A phenylalanine on a loop of the target, a polyketide cyclase, offers an aromatic surface in a site it shares with acidic side chains and lysines. The binder is a nanobody, and residues are numbered sequentially along each chain. All structures and binding effects here are computed predictions, not measurements.

Target: MSRYGKRKTYEIRRNRWRIFMLNEINWPHDYLPGFTDNFASNEVIVRGINAEETFANLIDTSIWPTYYSNVADVEFDNTEGTKLAPDTRFRFKTFGFPIEAEITEFEAPHDGQPGRLAWHGWAEGDAEHRLDVIHAWLIEDLSEGRVRILTQESQKGKPAAELHEDPKDPMNIGHQEWVRGLAATVLAAHQA

Starting nanobody: QVQLQESGGGVVGPGGSLRLACAFSGRGARNMLMAWFRQTPGEERDFVAAIDWFGTITSYGDFVEGRFTITRDNAKNTVNLQMNFLKPEDTADYYCAASFNYNIEKAADYWGQGTQVTVSS

The predicted pose of the binder on its target:
């Protein structure tokens, strides 16, 4: 009895943990985390908001400065709107970089699938200044009225390696502000 | 990690000019926003000017009124503040600062030790 119970108990516990497995960002091969010069991963899980409304607030760049301090001068190349869409080309300033960006993944939450947003970002320059990144988001409804907000960035370039080595941990701290600010903004809209 | 050292402070008469320099070093410093602040005793620091790593000037404090110019020389790892038409109210300790955050006016990650500017009447 106890031998079978231990083995069955382990399998049941392992299956319960698998029930709570989370979706992951799908990385392009050339930006696979661990093989680039810097990687940051930031996450919150909160109750009382949903993935659809969270995604709607993420893609509206006009409100980014209201909940994330390290963003300036968001401009779109050839659209009059402020909302991200498939193939949007835009630019903004962050972490001392003038970033050029192009949307590479855009999937609103639907049919039980997570919302996904990603852009290829770059800063032109010589070997000492150039930066080349993928910044990706995953937003998904979880059980019990929870939402998961995940953002990850994988970076190539000497400036990326130097951000990685800085003891102030600047990108992880900054992006934690971003995910927390987004969640708080959406939650405040529910309470109003 | 990042180190900042100011120089060029001193005593000057009203209407005079001074050029402050900030030598910066350390890994990642070349990719930070750089700024000047000033402070008089017992007061909060006042934002003076900021410049990004490309040498694009991001802003000046309102009190500058076109009298100061910030420049950056990444080959020499320096940031300079040319101050013209100095007034007695420009008397302060001037600090070089560096930040990863584009909103450098509110806070910086690294600070120099400061250099004193005195505009004597």
């Amino acid at each position: 009895m106890s031998r079978y119970g231990k083995r069955k108990t382990y399998e049941i516990r392992r299956n319960r943990w698998r029930i709570f497995m989370l979706n992951e960002i799908n990385w392009p091969h050339d930006y696979l985390p661990g093989f680039t010069d810097n990687f940051a991963s930031n996450e919150v899980i909160v109750r009382g908001i949903n993935a659809e409304e969270t995604f709607a607030n993420l893609i509206d760049t006009s409100i980014w400065p209201t909940y994330y301090s390290n963003v300036a001068d968001v401009e779109f190349d050839n659209t009059e709107g402020t909302k991200l869409a498939p193939d949007t080309r835009f630019r903004f300033k962050t972490f001392g970089f003038p970033i050029e960006a192009e949307i590479t993944e855009f999937e609103a939450p639907h049919d039980g699938q997570p919302g996904r947003l990603a852009w290829h970002g770059w800063a032109e320059g010589d070997a000492e200044h150039r930066l080349d990144v993928i910044h990706a988001w995953l937003i998904e409804d979880l059980s019990e009225g929870r939402v998961r907000i995940l953002t990850q960035e994988s970076q190539k370039g000497k400036p990326a390696a130097e951000l990685h080595e800085d003891p102030k941990d600047p990108m992880n701290i900054g992006h934690q502000e971003w995910v927390r600010g987004l969640a708080a903004t959406v939650l405040a809209a529910h309470q109003a | 990690q990042v180190q900042l050292q100011e120089s060029g402070g001193g005593v000057v008469g009203p209407g005079g000019s001074l050029r402050l320099a900030c030598a910066f070093s350390g890994r990642g410093a070349r990719n930070m926003l750089m700024a000047w602040f000033r402070q008089t005793p017992g007061e909060e620091r006042d934002f003076v000017a900021a410049i990004d790593w490309f040498g694009t000037i991001t802003s000046y404090g309102d009190f500058v009124e076109g009298r100061f110019t910030i420049t950056r020389d990444n080959a020499k790892n320096t940031v300079n503040l040319q101050m013209n038409f100095l007034k007695p109210e420009d008397t302060a300790d001037y600090y070089c600062a560096a930040s990863f955050n584009y909103n450098i006016e509110k806070a910086a990650d690294y600070w120099g030790q400061g250099t004193q500017v005195t505009v004597s009447s």

## W53F/Y102I

What happens when two binder aromatics shrink? W53 in CDR2 hydrogen-bonds to the target's G96 backbone and touches F97, P98 and H129, while Y102 in CDR3 lies against target A72, K93, T94 and G96.

The mutant scores above the start and becomes the running best. F53 touches only target H129. I102 keeps a backbone hydrogen bond to target N70 and settles against N70, V71 and A72, which may suit a compact hydrophobic group. Either substitution could be responsible.

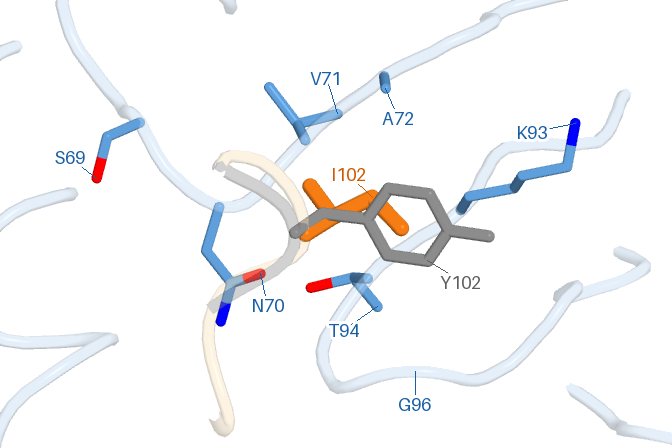
Y102I, with the old side chain gray, the new one orange and target residues, including N70, V71 and A72, blue. Dashes in these pictures mark polar contacts in a single prediction; the description keeps to bonds found in a majority of the models.

## F54Y/F100W

Is there room for larger, more polar aromatics? Binder F54 rests on target P98, and binder F100 on target F95, L163, D166 and P170.

The modelled interaction gets stronger, and both substitutions are kept. Y54 hydrogen-bonds to the target's E124 backbone, while W100 reaches target F97 and E162 and hydrogen-bonds to D166. Adding hydrogen-bond donors without giving up aromatic packing probably helps.

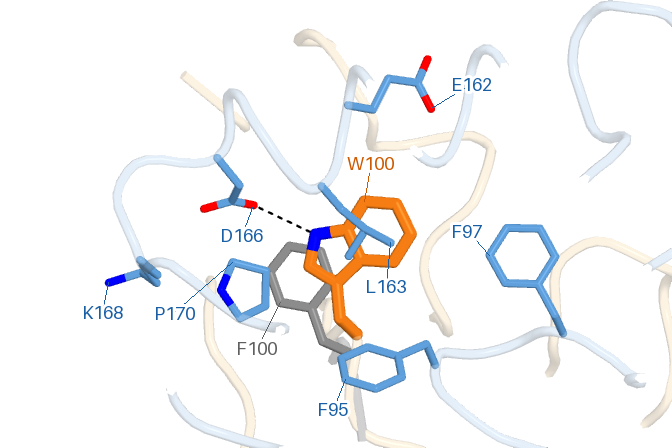
F100W among target F95, F97, L163, D166 and P170.

## N31R/Y54F/E105R/A108P

How do added arginines, a proline and a return to F54 fare? Binder N31 in CDR1 hydrogen-bonds to target E128, H129 and E162, and binder Y54 to target E124. CDR3's E105 and A108 have no lasting contacts.

This mutant scores far below the running best. R31 forms a salt bridge with target E162, but the bonds to H129 and E124 go, and binder W100 leaves target F97. Proline may also distort CDR3.

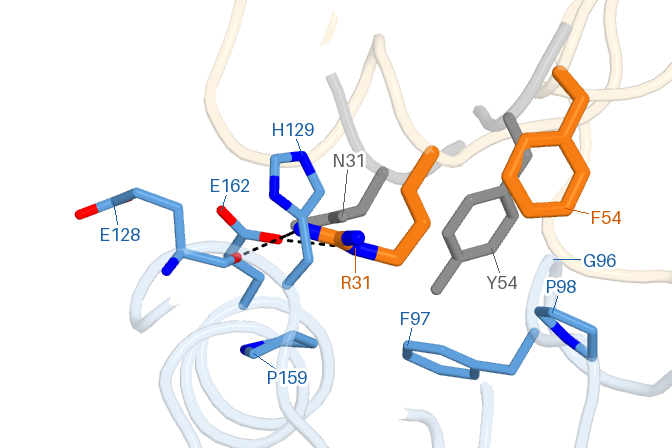
N31R/Y54F near target F97, P98, E128 and E162.

## I102T/Y110G

What do smaller CDR3 residues do? Binder I102 lies along target N70, V71 and A72, while binder Y110 hydrogen-bonds to target D166 and leans on K168.

The modelled interaction gets much weaker. T102 finds hydrogen bonds to the target backbone from T94 to G96, but G110 holds nothing. The new bonds apparently cannot replace the lost tyrosine and hydrophobic packing.

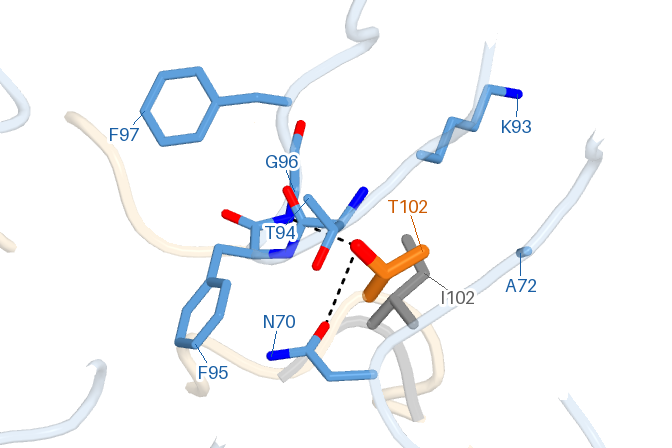
I102T beside target N70, T94, F95 and G96.

## Y54F/A107Y

What if the binder loses the Y54 hydroxyl, which bonds to target E124, and gains a ring at A107, which has no stable contact?

The result scores below the running best. F54 stays on target P98 without the hydrogen bond, and Y107 meets target S69. The cost could lie in the missing bond or the added CDR3 bulk.

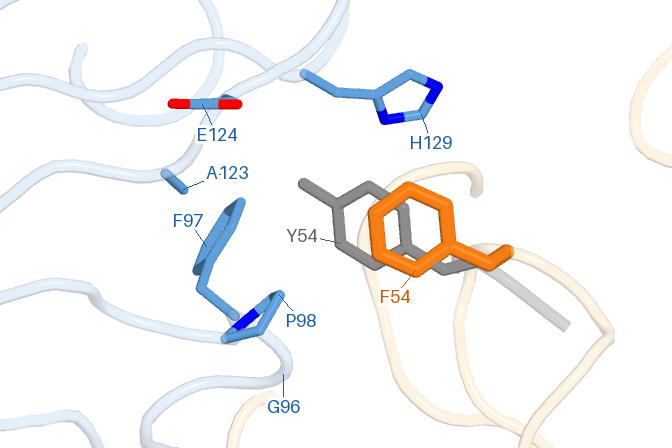
Y54F near target P98 and E124.

## G28A/T56A/D109S/Y110F

What do several modest changes add up to? Binder G28 and T56 only graze target E162 and K93, respectively. Binder D109 and Y110 touch target K168, and the tyrosine also bonds to target D166.

The mutant scores far below the running best and cannot be placed reliably on the target. Losing the Y110 hydroxyl is a possible cause, but there are no dependable contacts to check.

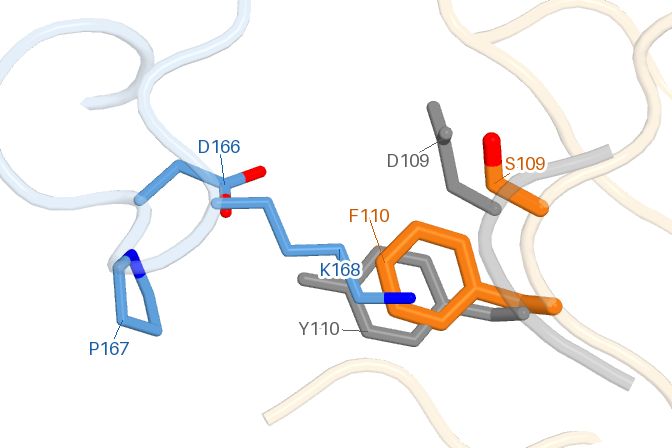
D109S/Y110F with target D166, P167 and K168.

## Y54F/G55D

How does Y54F behave beside a new aspartate? Binder Y54 contacts target P98 and E124, whereas binder G55 has no steady partner.

It scores about level with the running best, which stays. F54 touches target F97, P98 and H129, and D55 finds no lasting contact. The bond to target E124 therefore seems dispensable, at least in this combination.

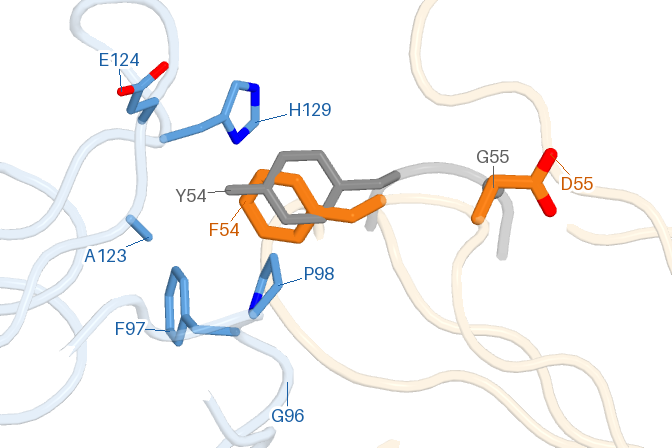
Y54F/G55D near target F97, P98, E124 and H129.

## R27L/Y110D

What follows from a more negative binder? R27 in CDR1 touches target E162 and pairs with E165, while binder Y110 engages target D166 and K168.

The modelled interaction weakens. L27 keeps the packing without the salt bridge, and D110 pairs with target K168 but loses D166. A charge pair may be a poor substitute for the tyrosine, though L27 could contribute.

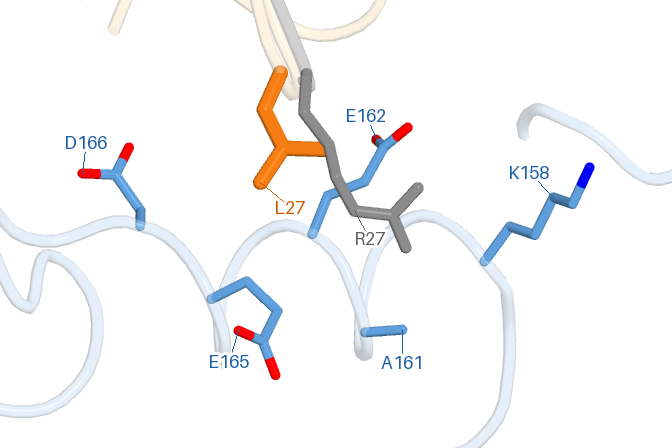
R27L beside target E162 and E165.

## N31Y/G55D/I57S/N103R

What if every CDR changes at once? Binder N31 bonds to target E128, H129 and E162, binder G55 and I57 lack stable contacts, and binder N103 touches target S69.

The mutant scores above the running best and replaces it. Y31 hydrogen-bonds to target E128 and lies against P159 and E162. D55 forms a salt bridge with target K93, S57 hydrogen-bonds to that lysine, and R103 bonds to the target's V71 backbone. Binder Y54 trades target E124 for F97. The wider polar network plausibly helps, but no substitution can be credited alone.

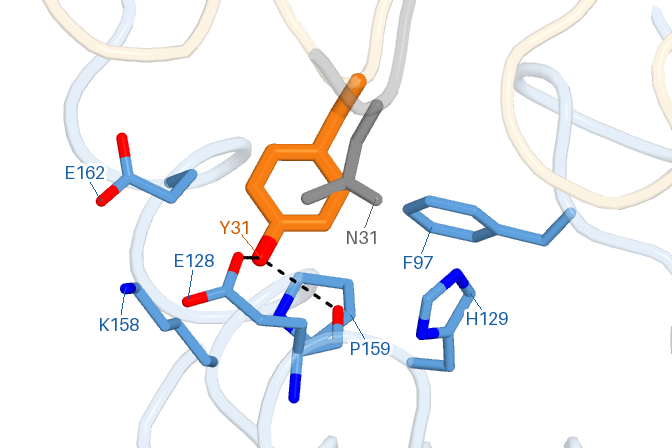
N31Y among target E128, H129, P159 and E162.

## Y31V/M32H/Y54F/D109Y

Can the binder's tyrosines be redistributed? Y31 bonds to target E128, and Y54 now bonds to the target's H129 backbone. Binder M32 brushes target D166, and binder D109 touches target K168.

The result falls far below the running best, with no trustworthy bound arrangement. Removing the hydrogen-bonding tyrosines may be to blame, but contacts cannot confirm it.

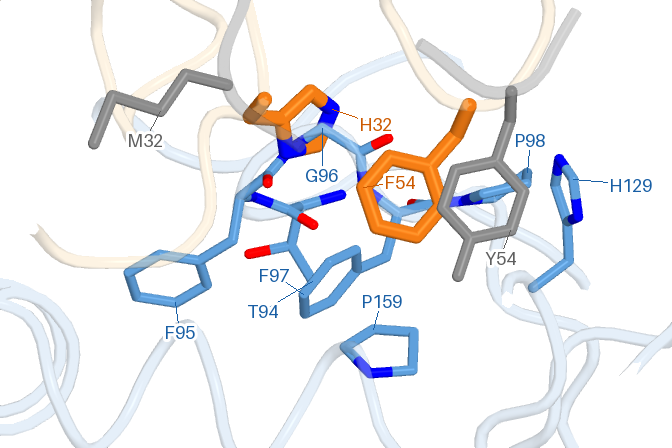
M32H/Y54F laid onto the earlier design's pose, near target F95, F97, P98 and H129.

## R30S/L33N/D52N/D109L

How much do the binder's charges matter? R30 pairs with target E128 and D52 with target K93, while L33 rests on target G96 and D109 on target K168.

The modelled interaction gets weaker. Both salt bridges vanish and N33 hardly reaches the target, although N52 bonds to the target's G96 backbone and L109 still meets target K168. Lost charge pairing and looser packing are both plausible causes.

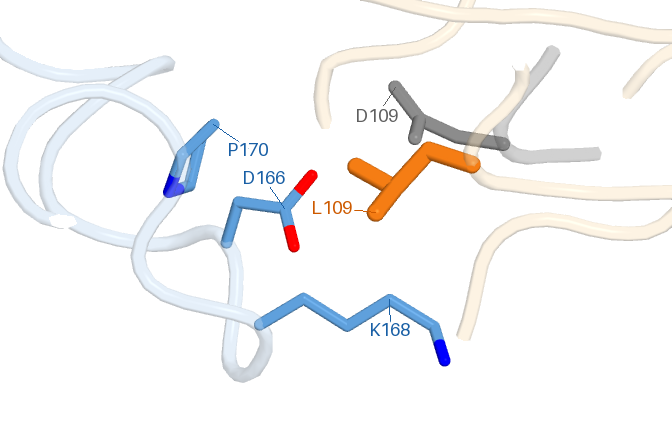
D109L near target D166, K168 and P170.

## R27K/Y31A/N101D/R103K

What does alanine at position 31 do alongside milder swaps? Binder Y31 contacts target E128, P159 and E162, and binder R27 pairs with target E162 and E165. In CDR3, N101 and R103 bond to target S69 and V71, respectively.

This scores far below the running best. A31 loses the tyrosine's contacts, K27 pairs only with target E165, D101 loses its hydrogen bond, and K103 bonds to target S69 instead. The missing ring is a likely contributor.

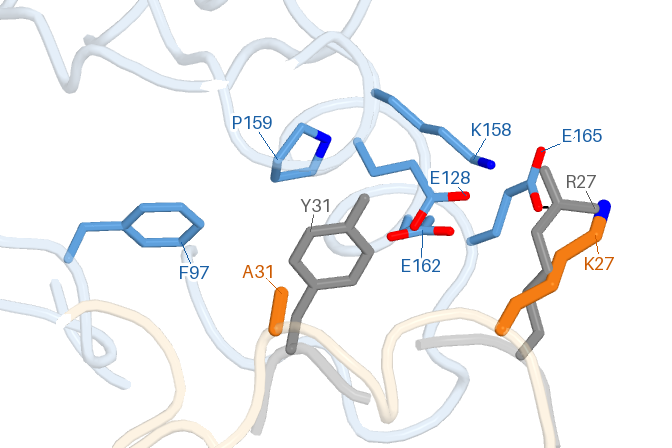
R27K/Y31A with target E128, P159, E162 and E165.

## Y31L/Y54T

Can nonaromatic side chains stand in for these binder tyrosines? Y31 covers target E128, P159 and E162, and Y54 covers target F97, P98, A123 and H129.

The modelled interaction becomes far weaker. Neither replacement keeps a steady contact, and binder W100 loses target F97. The shorter side chains probably cannot span the gap.

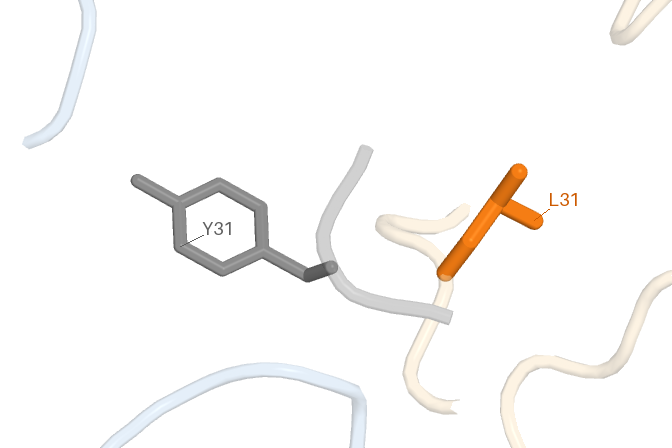
Y31L, with the old binder laid onto the new pose and no target residue close enough to draw.

## Y31K/L33N

Does lysine suit the place of binder Y31, between target E128 and E162, when binder L33, on target G96, also turns polar?

The mutant scores below the running best. K31 pairs with both glutamates, but binder R30 loses its bridge to target E128, and N33 only skims the target. Lysine may partly duplicate the role of R30, though L33N could also explain the drop.

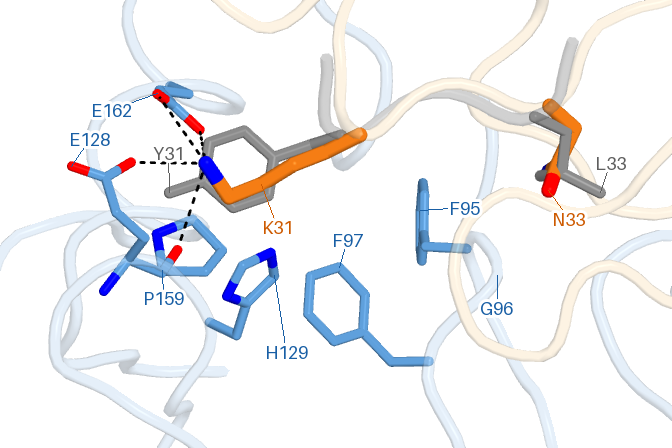
Y31K/L33N near target G96, E128 and E162.

## G28D/D52L

What if an acid moves from CDR2 to CDR1? Binder G28 bonds through its backbone to target E162, and binder D52 pairs with target K93.

A weaker modelled interaction results. D28 keeps the backbone bond but sits near target D166, where repulsion is likely. L52 cannot pair with target K93, and binder S57 loses that lysine too.

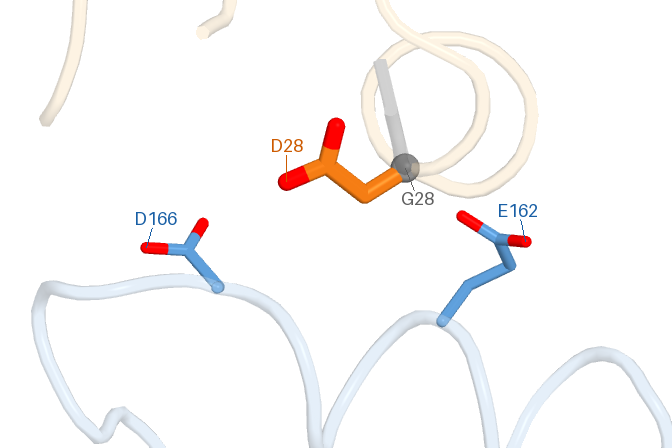
G28D beside target E162 and D166.

## I102D/Y110A

How does CDR3 take an aspartate and an alanine? Binder I102 touches target N70, V71, A72 and T94, and binder Y110 engages target D166 and K168.

The mutant lands far below the running best. D102 bonds to the target backbone from T94 to G96, while A110 has no stable contact. As with I102T/Y110G, polar bonds seem unable to repay the lost packing, and the two positions cannot be separated.

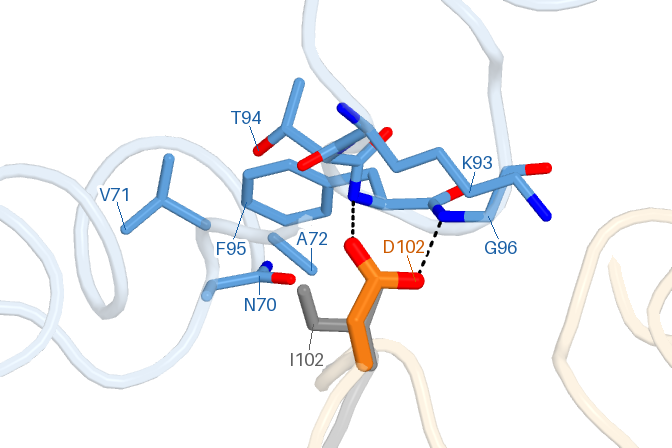
I102D among target N70, A72, T94 and G96.

## R27Y/D55E

What happens when binder R27, paired with target E162 and E165, turns aromatic, and binder D55, paired with target K93, lengthens?

The modelled interaction is essentially unchanged, and the running best stays. Y27 rests on target E165, while binder E55 and S57 lose hold of target K93. The original salt bridges thus appear nonessential, unless other changes compensate.

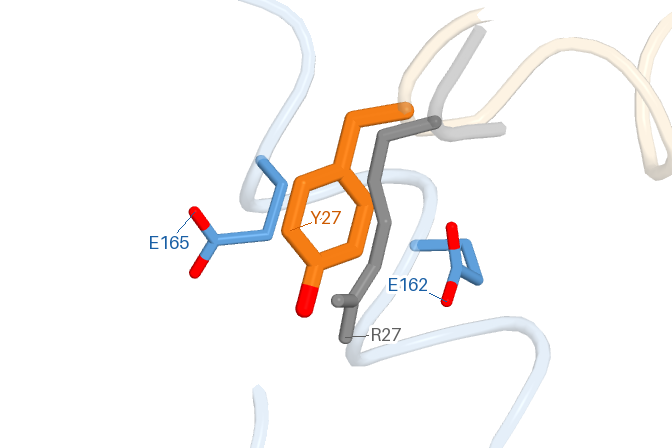
R27Y beside target E162 and E165.

## What does this target want?

The best design carries N31Y/W53F/F54Y/G55D/I57S/F100W/Y102I/N103R and scores far above the start, with a confidently predicted interface.

Final nanobody: QVQLQESGGGVVGPGGSLRLACAFSGRGARYMLMAWFRQTPGEERDFVAAIDFYDTSTSYGDFVEGRFTITRDNAKNTVNLQMNFLKPEDTADYYCAASWNIRIEKAADYWGQGTQVTVSS

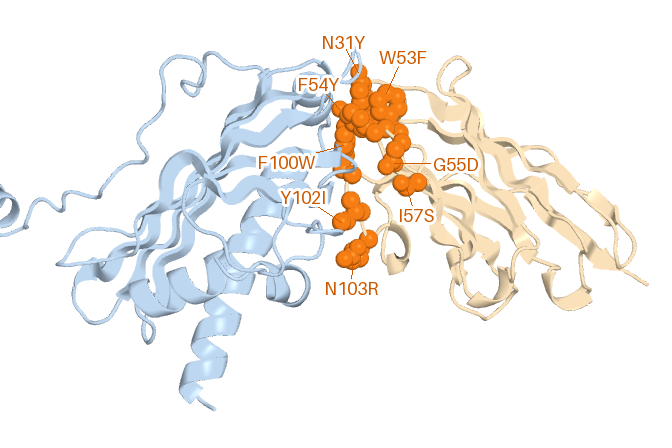
The final complex, with the target pale blue, the binder pale orange and side chains changed from the start as orange spheres.

The predictions favor binder aromatics that both pack and hydrogen-bond: Y31 at target E128 and P159, Y54 at target P98 and H129, W100 among target F95, F97, L163 and D166, and Y110 at target D166 and K168. They also favor hydrophobic binder residues against the target's loops, with L33 at target G96 and I102 along target N70 to A72.

Around this core, the favored design sets binder D52 against target K93, binder R30 against target E128, and binder N101 and R103 along target S69 to V71. Binder positions 27 and 55 appear more tolerant.

The predictions disfavor removing the rings at binder positions 31, 54 and 110, making 33 or 102 polar, and adding an acid at 28, near target D166. Because every mutant combines substitutions, each preference remains an inference.